The target is a DUF2384 domain-containing protein from Shewanella.

Target sequence: MKNVNELDEHSLNVGLKTVLTILDKWGCASQDVAKLLLMPNYDSTRCYEAKGLSEAQIIRLSYILNIHTSLKCYFSNPDNVYGFMNMKNSNPPFYGKKPLDVLINGTEQEFEVVMNALDSLIIR

Starting binder sequence: MSDEELEELFLEILESLRSIFSSSSSSSSSSSDDQVFSKSELFTILEFLVLVEFRLIKKVKDPEEREKAVKKYKRRAKILEKLAKKALS

Backbone model:
Amino acid sequence: MKNVNELDEHSLNVGLKTVLTILDKWGCASQDVAKLLLMPNYDSTRCYEAKGLSEAQIIRLSYILNIHTSLKCYFSNPDNVYGFMNMKNSNPPFYGKKPLDVLINGTEQEFEVVMNALDSLIIR
Amino acid sequence: MSDEELEELFLEILESLRSIFSSSSSSSSSSSDDQVFSKSELFTILEFLVLVEFRLIKKVKDPEEREKAVKKYKRRAKILEKLAKKALS
Repeated sequence: MKNVNELDEHSLNVGLKTVLTILDKWGCASQDVAKLLLMPNYDSTRCYEAKGLSEAQIIRLSYILNIHTSLKCYFSNPDNVYGFMNMKNSNPPFYGKKPLDVLINGTEQEFEVVMNALDSLIIR
Repeated sequence: MSDEELEELFLEILESLRSIFSSSSSSSSSSSDDQVFSKSELFTILEFLVLVEFRLIKKVKDPEEREKAVKKYKRRAKILEKLAKKALS
């Protein structure tokens, strides 16, 4: 298999479906999902397919999936796995904000900062 | 690191992940945890994450910055392997 340059439509659809489920479990409202995924007019009652996603949107999917993998790796209790992002956190880089709010109001820089913070809990 | 060396590294990461899934087929005990993806979907997701990162690092043309990105990602790849082992155990 020498196709590391290929992202097929199946993988993108699995990623999109999974991210939408994760964001729902984090407690995101539709307007928050719209901001997180760069999908203005997002409506939770519609079916979404990965065809036509921009590179920026794919990168957003990747960040959310990576954050989830770190949460799943670190926590055993599902209440923590899915609740952490919606709980106010006094530690840097959150400074009393919910990690989710840092992402909703941020750029890819904030995604990277949050992902790095979670990864440091797992690997020192 | 050259583009060719980078490709070889990422193929090795993918193969390491794939071998974890190949070796775990003997113990398919049902996990009733609230999971957002099946075991087959888990590999698809991990592969997706590795391939996206390869594309991003390949765009980094400065050799020193590319090496920093690679070193950082090797730590991330270990987290992905840890998750795979945890989910399949």

None of these binders has been made or tested, so every structure and binding effect here is a prediction.

## Variant 1: position 51

L51->E is predicted to improve binding. In the binder's second helix, leucine rests against target V4 and L7, while glutamate keeps only L7. Binder R55 and L56 take up contact with V4 as the first helix lets go of it. The benefit may come from this rearrangement around the target's N-terminus, since the new charge finds no salt bridge. This variant becomes the parent.

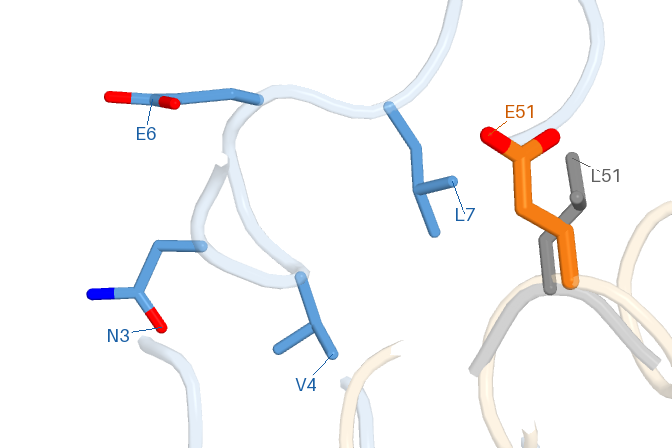
L51->E beside target N3, V4, E6 and L7, with the old side chain in gray, the new one in orange and target residues in blue. Throughout, dashed lines are the polar contacts of just the one model drawn; the text follows the consensus of the predictions, so the two can differ.

## Variant 2: positions 45 and 53

Together, I45->A and E53->Y are predicted to impair binding severely. Both sit in the second helix. Isoleucine lies against target V14, T18 and L65, which alanine hardly reaches. E53 has no lasting partner, whereas tyrosine touches and hydrogen-bonds to target N66. This pair alone cannot show which swap does the damage.

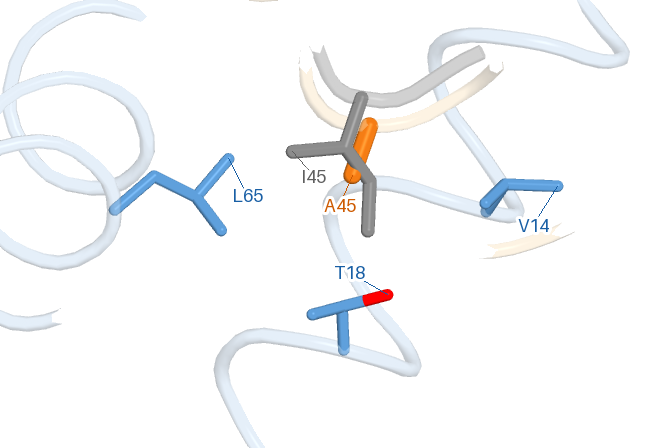
I45->A with target V14, T18 and L65.

## Variant 3: position 45

With I45->A alone, predicted binding is reduced. Alanine's methyl group only grazes target V14, T18 and L65, probably leaving this largely nonpolar patch underfilled. Binder F37 picks up target T21 and I22, evidently without making up the loss.

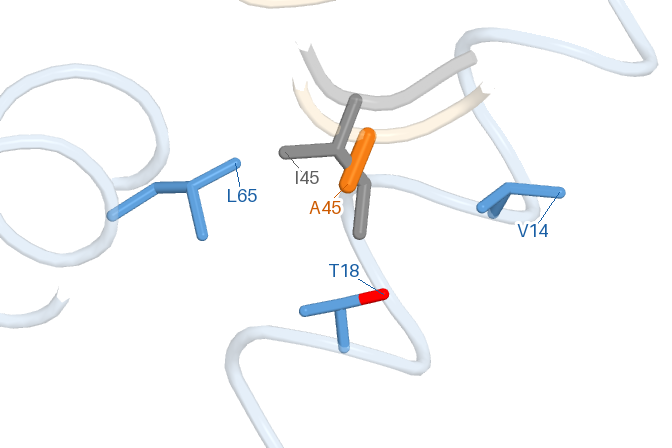
I45->A near target V14, T18 and L65.

## Variant 4: position 53

E53->Y on its own is strongly disfavored by the calculation. Tyrosine again reaches target N66, which the glutamate does not, while binder R55 loses target K2 and V4, and binder L56 loses V4. Accommodating the ring may shift the helix, or the lost charge may matter. Either way, a new hydrogen bond does not guarantee a better design.

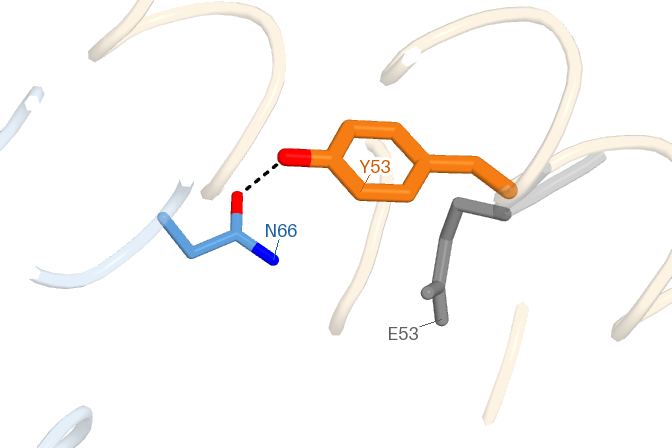
E53->Y next to target N66.

## Variant 5: position 36

V36->P leaves predicted binding essentially unchanged. From the loop before the second helix, valine touches target T18, T21, I22, K25, H68 and Y82, but proline merely brushes Y82. The valine seems to contribute less than its broad footprint suggests, and the parent stays.

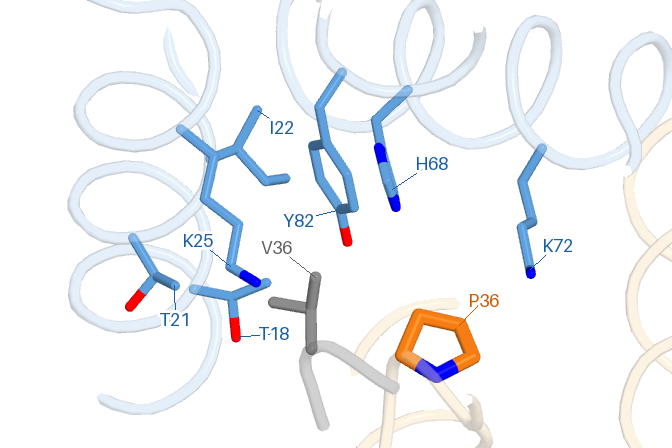
V36->P with target T18, T21, I22, K25, H68, K72 and Y82.

## Variant 6: position 55

R55->N is predicted to be neutral. The arginine, in the second helix, lies along target K2, V4 and L7 and hydrogen-bonds to the backbone of N3, but its positive charge sits close to that of K2. Asparagine touches just N3 and V4. Relief from repulsion may offset the lost interactions.

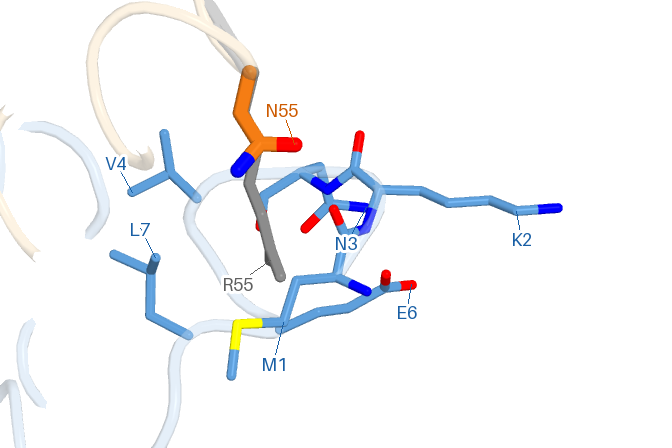
R55->N beside the target's N-terminal residues, including K2, N3, V4 and L7.

## Variant 7: positions 53 and 78

The calculation heavily disfavors E53->Y combined with K78->E. Tyrosine engages target N66 as before, and in the third helix glutamate gives up the lysine's contact with target I123. Since E53->Y carries a large penalty alone, this says little about position 78.

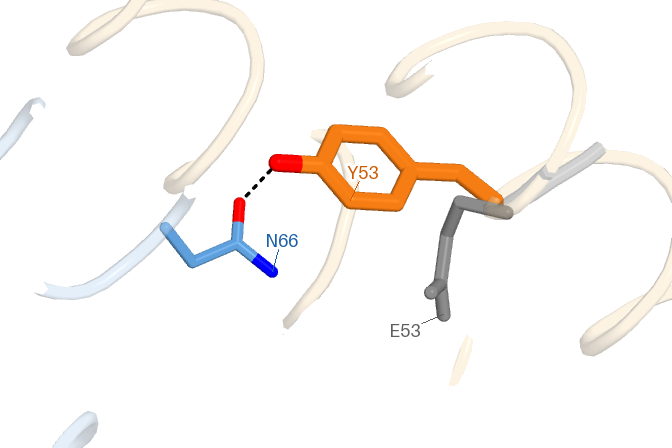
E53->Y alongside target N66.

## Variant 8: positions 44 and 55

Predicted binding falls sharply with T44->W and R55->Y. Tryptophan keeps the threonine's contacts with target S11 and V14 and adds G15, but binder E41 and I45 both lose V14. Tyrosine retains only target L7 from the arginine's partners. The bulky rings may hold the second helix out of place, though neither can be blamed individually.

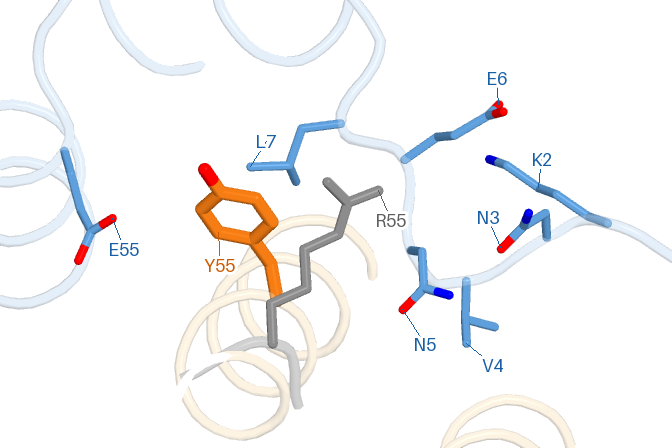
R55->Y near target K2, N3, V4, L7 and E55.

## Variant 9: positions 35 and 45

Q35->G with I45->V makes little difference to predicted binding. Glycine removes a faint loop contact with target K72, and neighboring binder D34 forms a salt bridge to that lysine. Valine loses target V14 but holds T18 and L65. A smaller branched side chain appears adequate at 45, although the loop change could mask a cost.

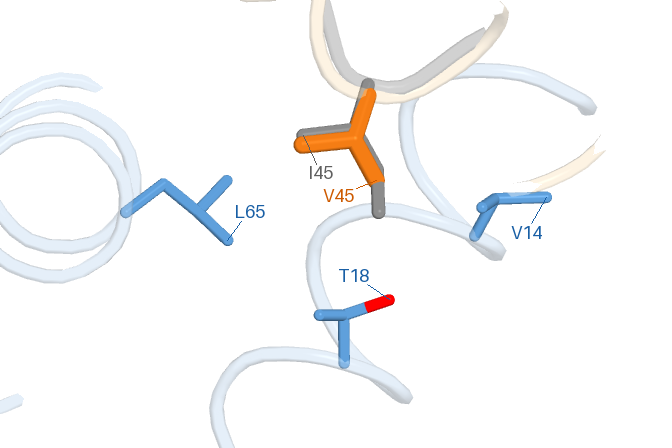
I45->V with target V14, T18 and L65.

## Variant 10: positions 48 and 87

The pairing of F48->M and A87->V is favored by the calculation. In the middle of the second helix, phenylalanine touches target L7, S11, L12, I58, S62 and L65, while methionine keeps only S11 and L12. In the third helix, valine just reaches target K72, where alanine has no stable contact.

The contacts do not explain the gain. Flexible methionine might settle in more easily than a rigid ring, but neither swap is tried alone. Both join L51->E in the new parent.

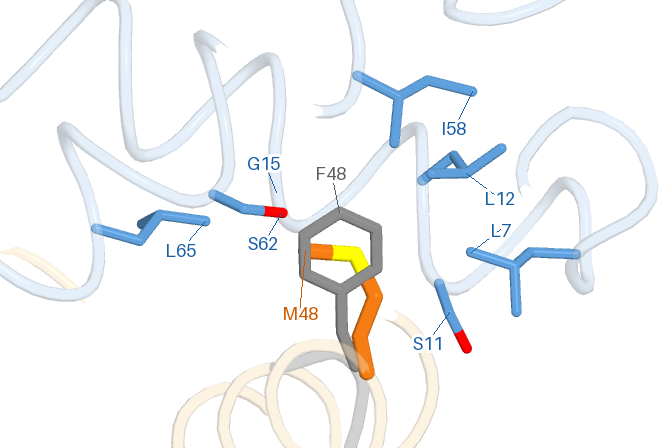
F48->M among target L7, S11, L12, G15, I58, S62 and L65.

## Variant 11: positions 45 and 82

I45->A plus K82->Q is predicted to be deleterious. Alanine loses target V14 while still touching T18 and L65, and glutamine preserves the lysine's contact from the third helix to target C73. Alanine is the likelier cause, given its effect alone. It has the same partners here as the tolerated valine, so how fully the space is filled may be what counts.

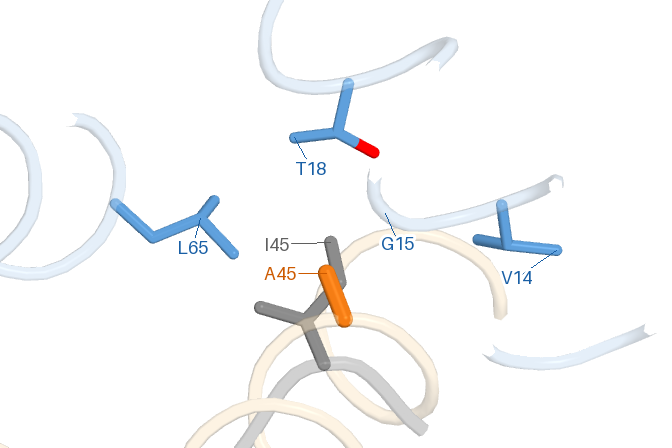
I45->A facing target V14, G15, T18 and L65.

## Variant 12: position 60

Predicted binding holds steady with V60->S. Neither side chain makes lasting contact with the target from this loop after the second helix, which probably explains why a polar residue is tolerated.

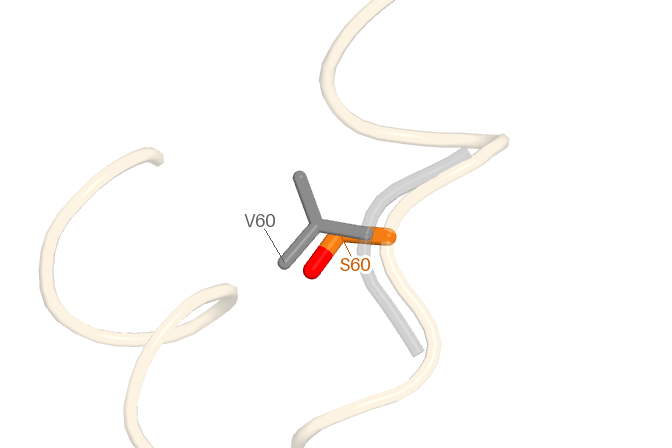
V60->S, with no target residue close enough to draw.

## Variant 13: positions 35 and 36

The calculation is indifferent to Q35->E with V36->P. Glutamate turns a glancing contact with target K72 into a salt bridge. Proline keeps target T18, T21 and I22 but gives up K25, H68 and Y82. Once more, the loop changes its contacts with little consequence.

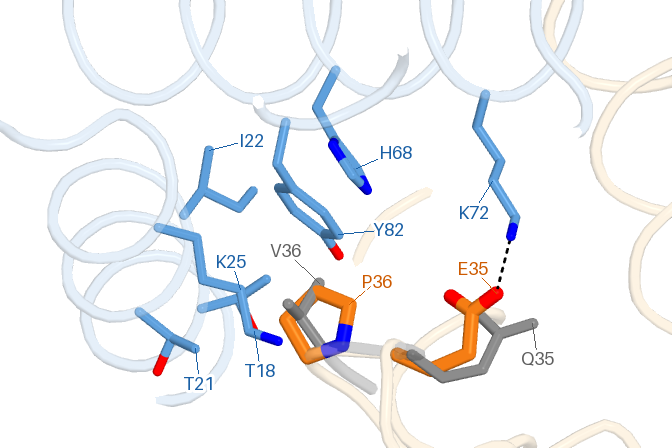
Q35->E and V36->P with target T18, T21, I22, K25, H68, K72 and Y82.

## Variant 14: positions 36 and 37

V36->E and F37->H together are predicted to be about neutral. The valine's whole footprint disappears, as does the phenylalanine's light touch on target T18 and H68. Binder D34 also releases target P78 and Y82. With so much lost at no clear cost, the helices probably carry the interface.

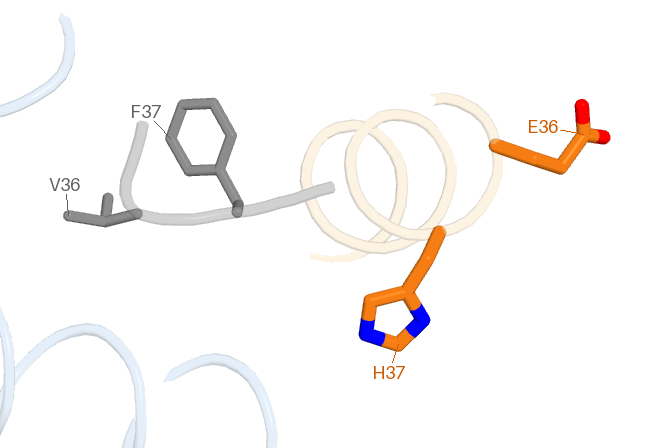
V36->E and F37->H, with the old binder laid onto the new pose and no target residue close enough to draw.

## Variant 15: position 35

Taken alone, Q35->E leaves predicted binding about where it was. Glutamine skims target K72 and Y82, and glutamate again pairs with K72. A salt bridge on a flexible loop may barely repay the cost of pulling both charges away from water.

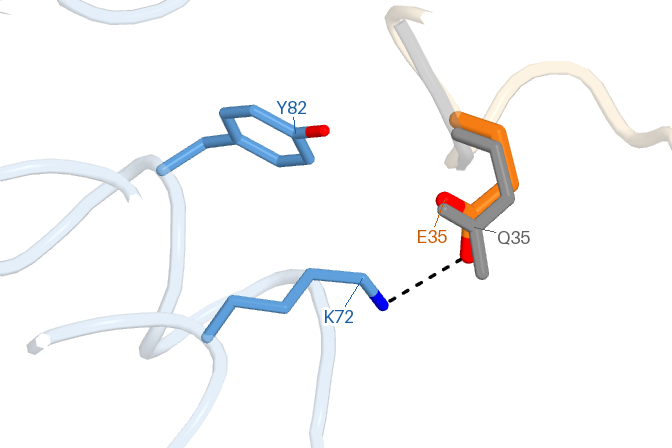
Q35->E near target K72 and Y82.

## Variant 16: positions 45 and 49

Combining I45->A with L49->V is predicted to impair binding. Alanine again loses target V14. A helical turn away, valine keeps target L65 but drops the leucine's contacts with S62 and N66. Both swaps thin the same nonpolar face, but I45->A is unfavorable by itself, so the valine's share is unclear.

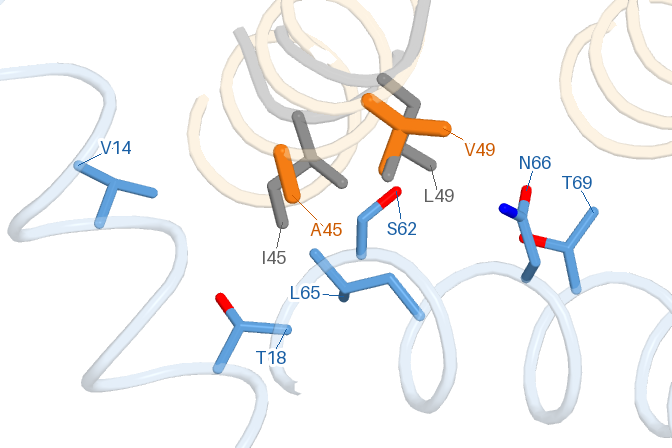
I45->A and L49->V with target V14, T18, S62, L65, N66 and T69.

## Variant 17: positions 54 and 76

With F54->Y and R76->F, predicted binding is reduced. Tyrosine touches target V4, where the phenylalanine at 54 touches M1. In the third helix, R76 hydrogen-bonds to target T69, S70 and the backbone of N66, and forms a salt bridge with D119. Phenylalanine can do none of this and simply leans on N66. Losing that network is the likelier cause, though the swaps are not separated.

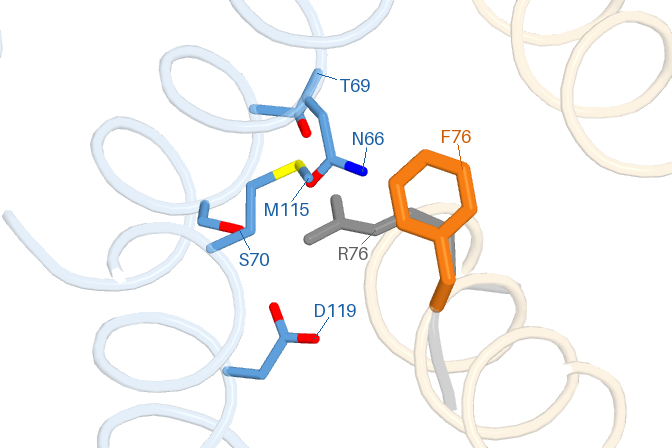
R76->F among target N66, T69, S70, M115 and D119.

## What the target wants

The best design is variant 10, which carries L51->E, F48->M and A87->V and is predicted to bind better than the starting binder.

Final binder sequence: MSDEELEELFLEILESLRSIFSSSSSSSSSSSDDQVFSKSELFTILEMLVEVEFRLIKKVKDPEEREKAVKKYKRRAKILEKLAKKVLS

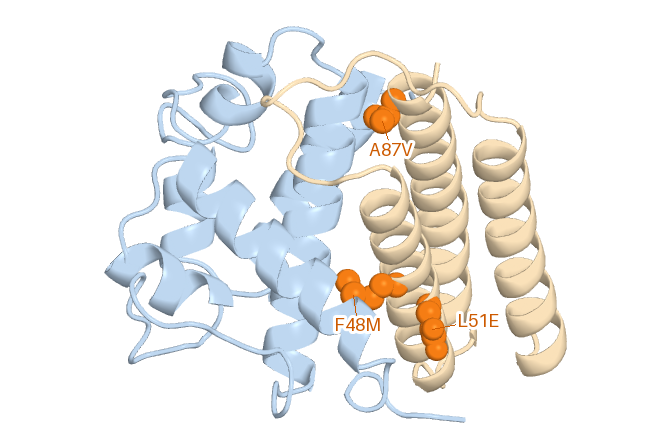
The final complex, with the target in pale blue, the binder in pale orange and side chains that differ from the start as orange spheres.

The predictions favor a second helix that lays medium-sized nonpolar side chains against the target. Position 45 needs some bulk over target T18 and L65, from isoleucine or apparently valine. Binder L49 continues this face toward target S62 and N66. Methionine at 48 is favored in company with valine at 87, and glutamate is preferred to leucine at 51, beside target L7.

On the third helix, the predictions support keeping R76 for its polar network with target N66, T69, S70 and D119. The modelled interface also has binder I79, L80 and L83 covering the surface from target I122 to T69, and salt bridges from binder E41, K59 and K72 to target K17, E55 and E112, respectively, though none of these positions is varied.

Loop positions 35 to 37 and 60 tolerate the swaps tried, as position 55 tolerates asparagine. The calculations argue against alanine at 45 and, more strongly, against tyrosine at 53 or the combination of tryptophan at 44 and tyrosine at 55.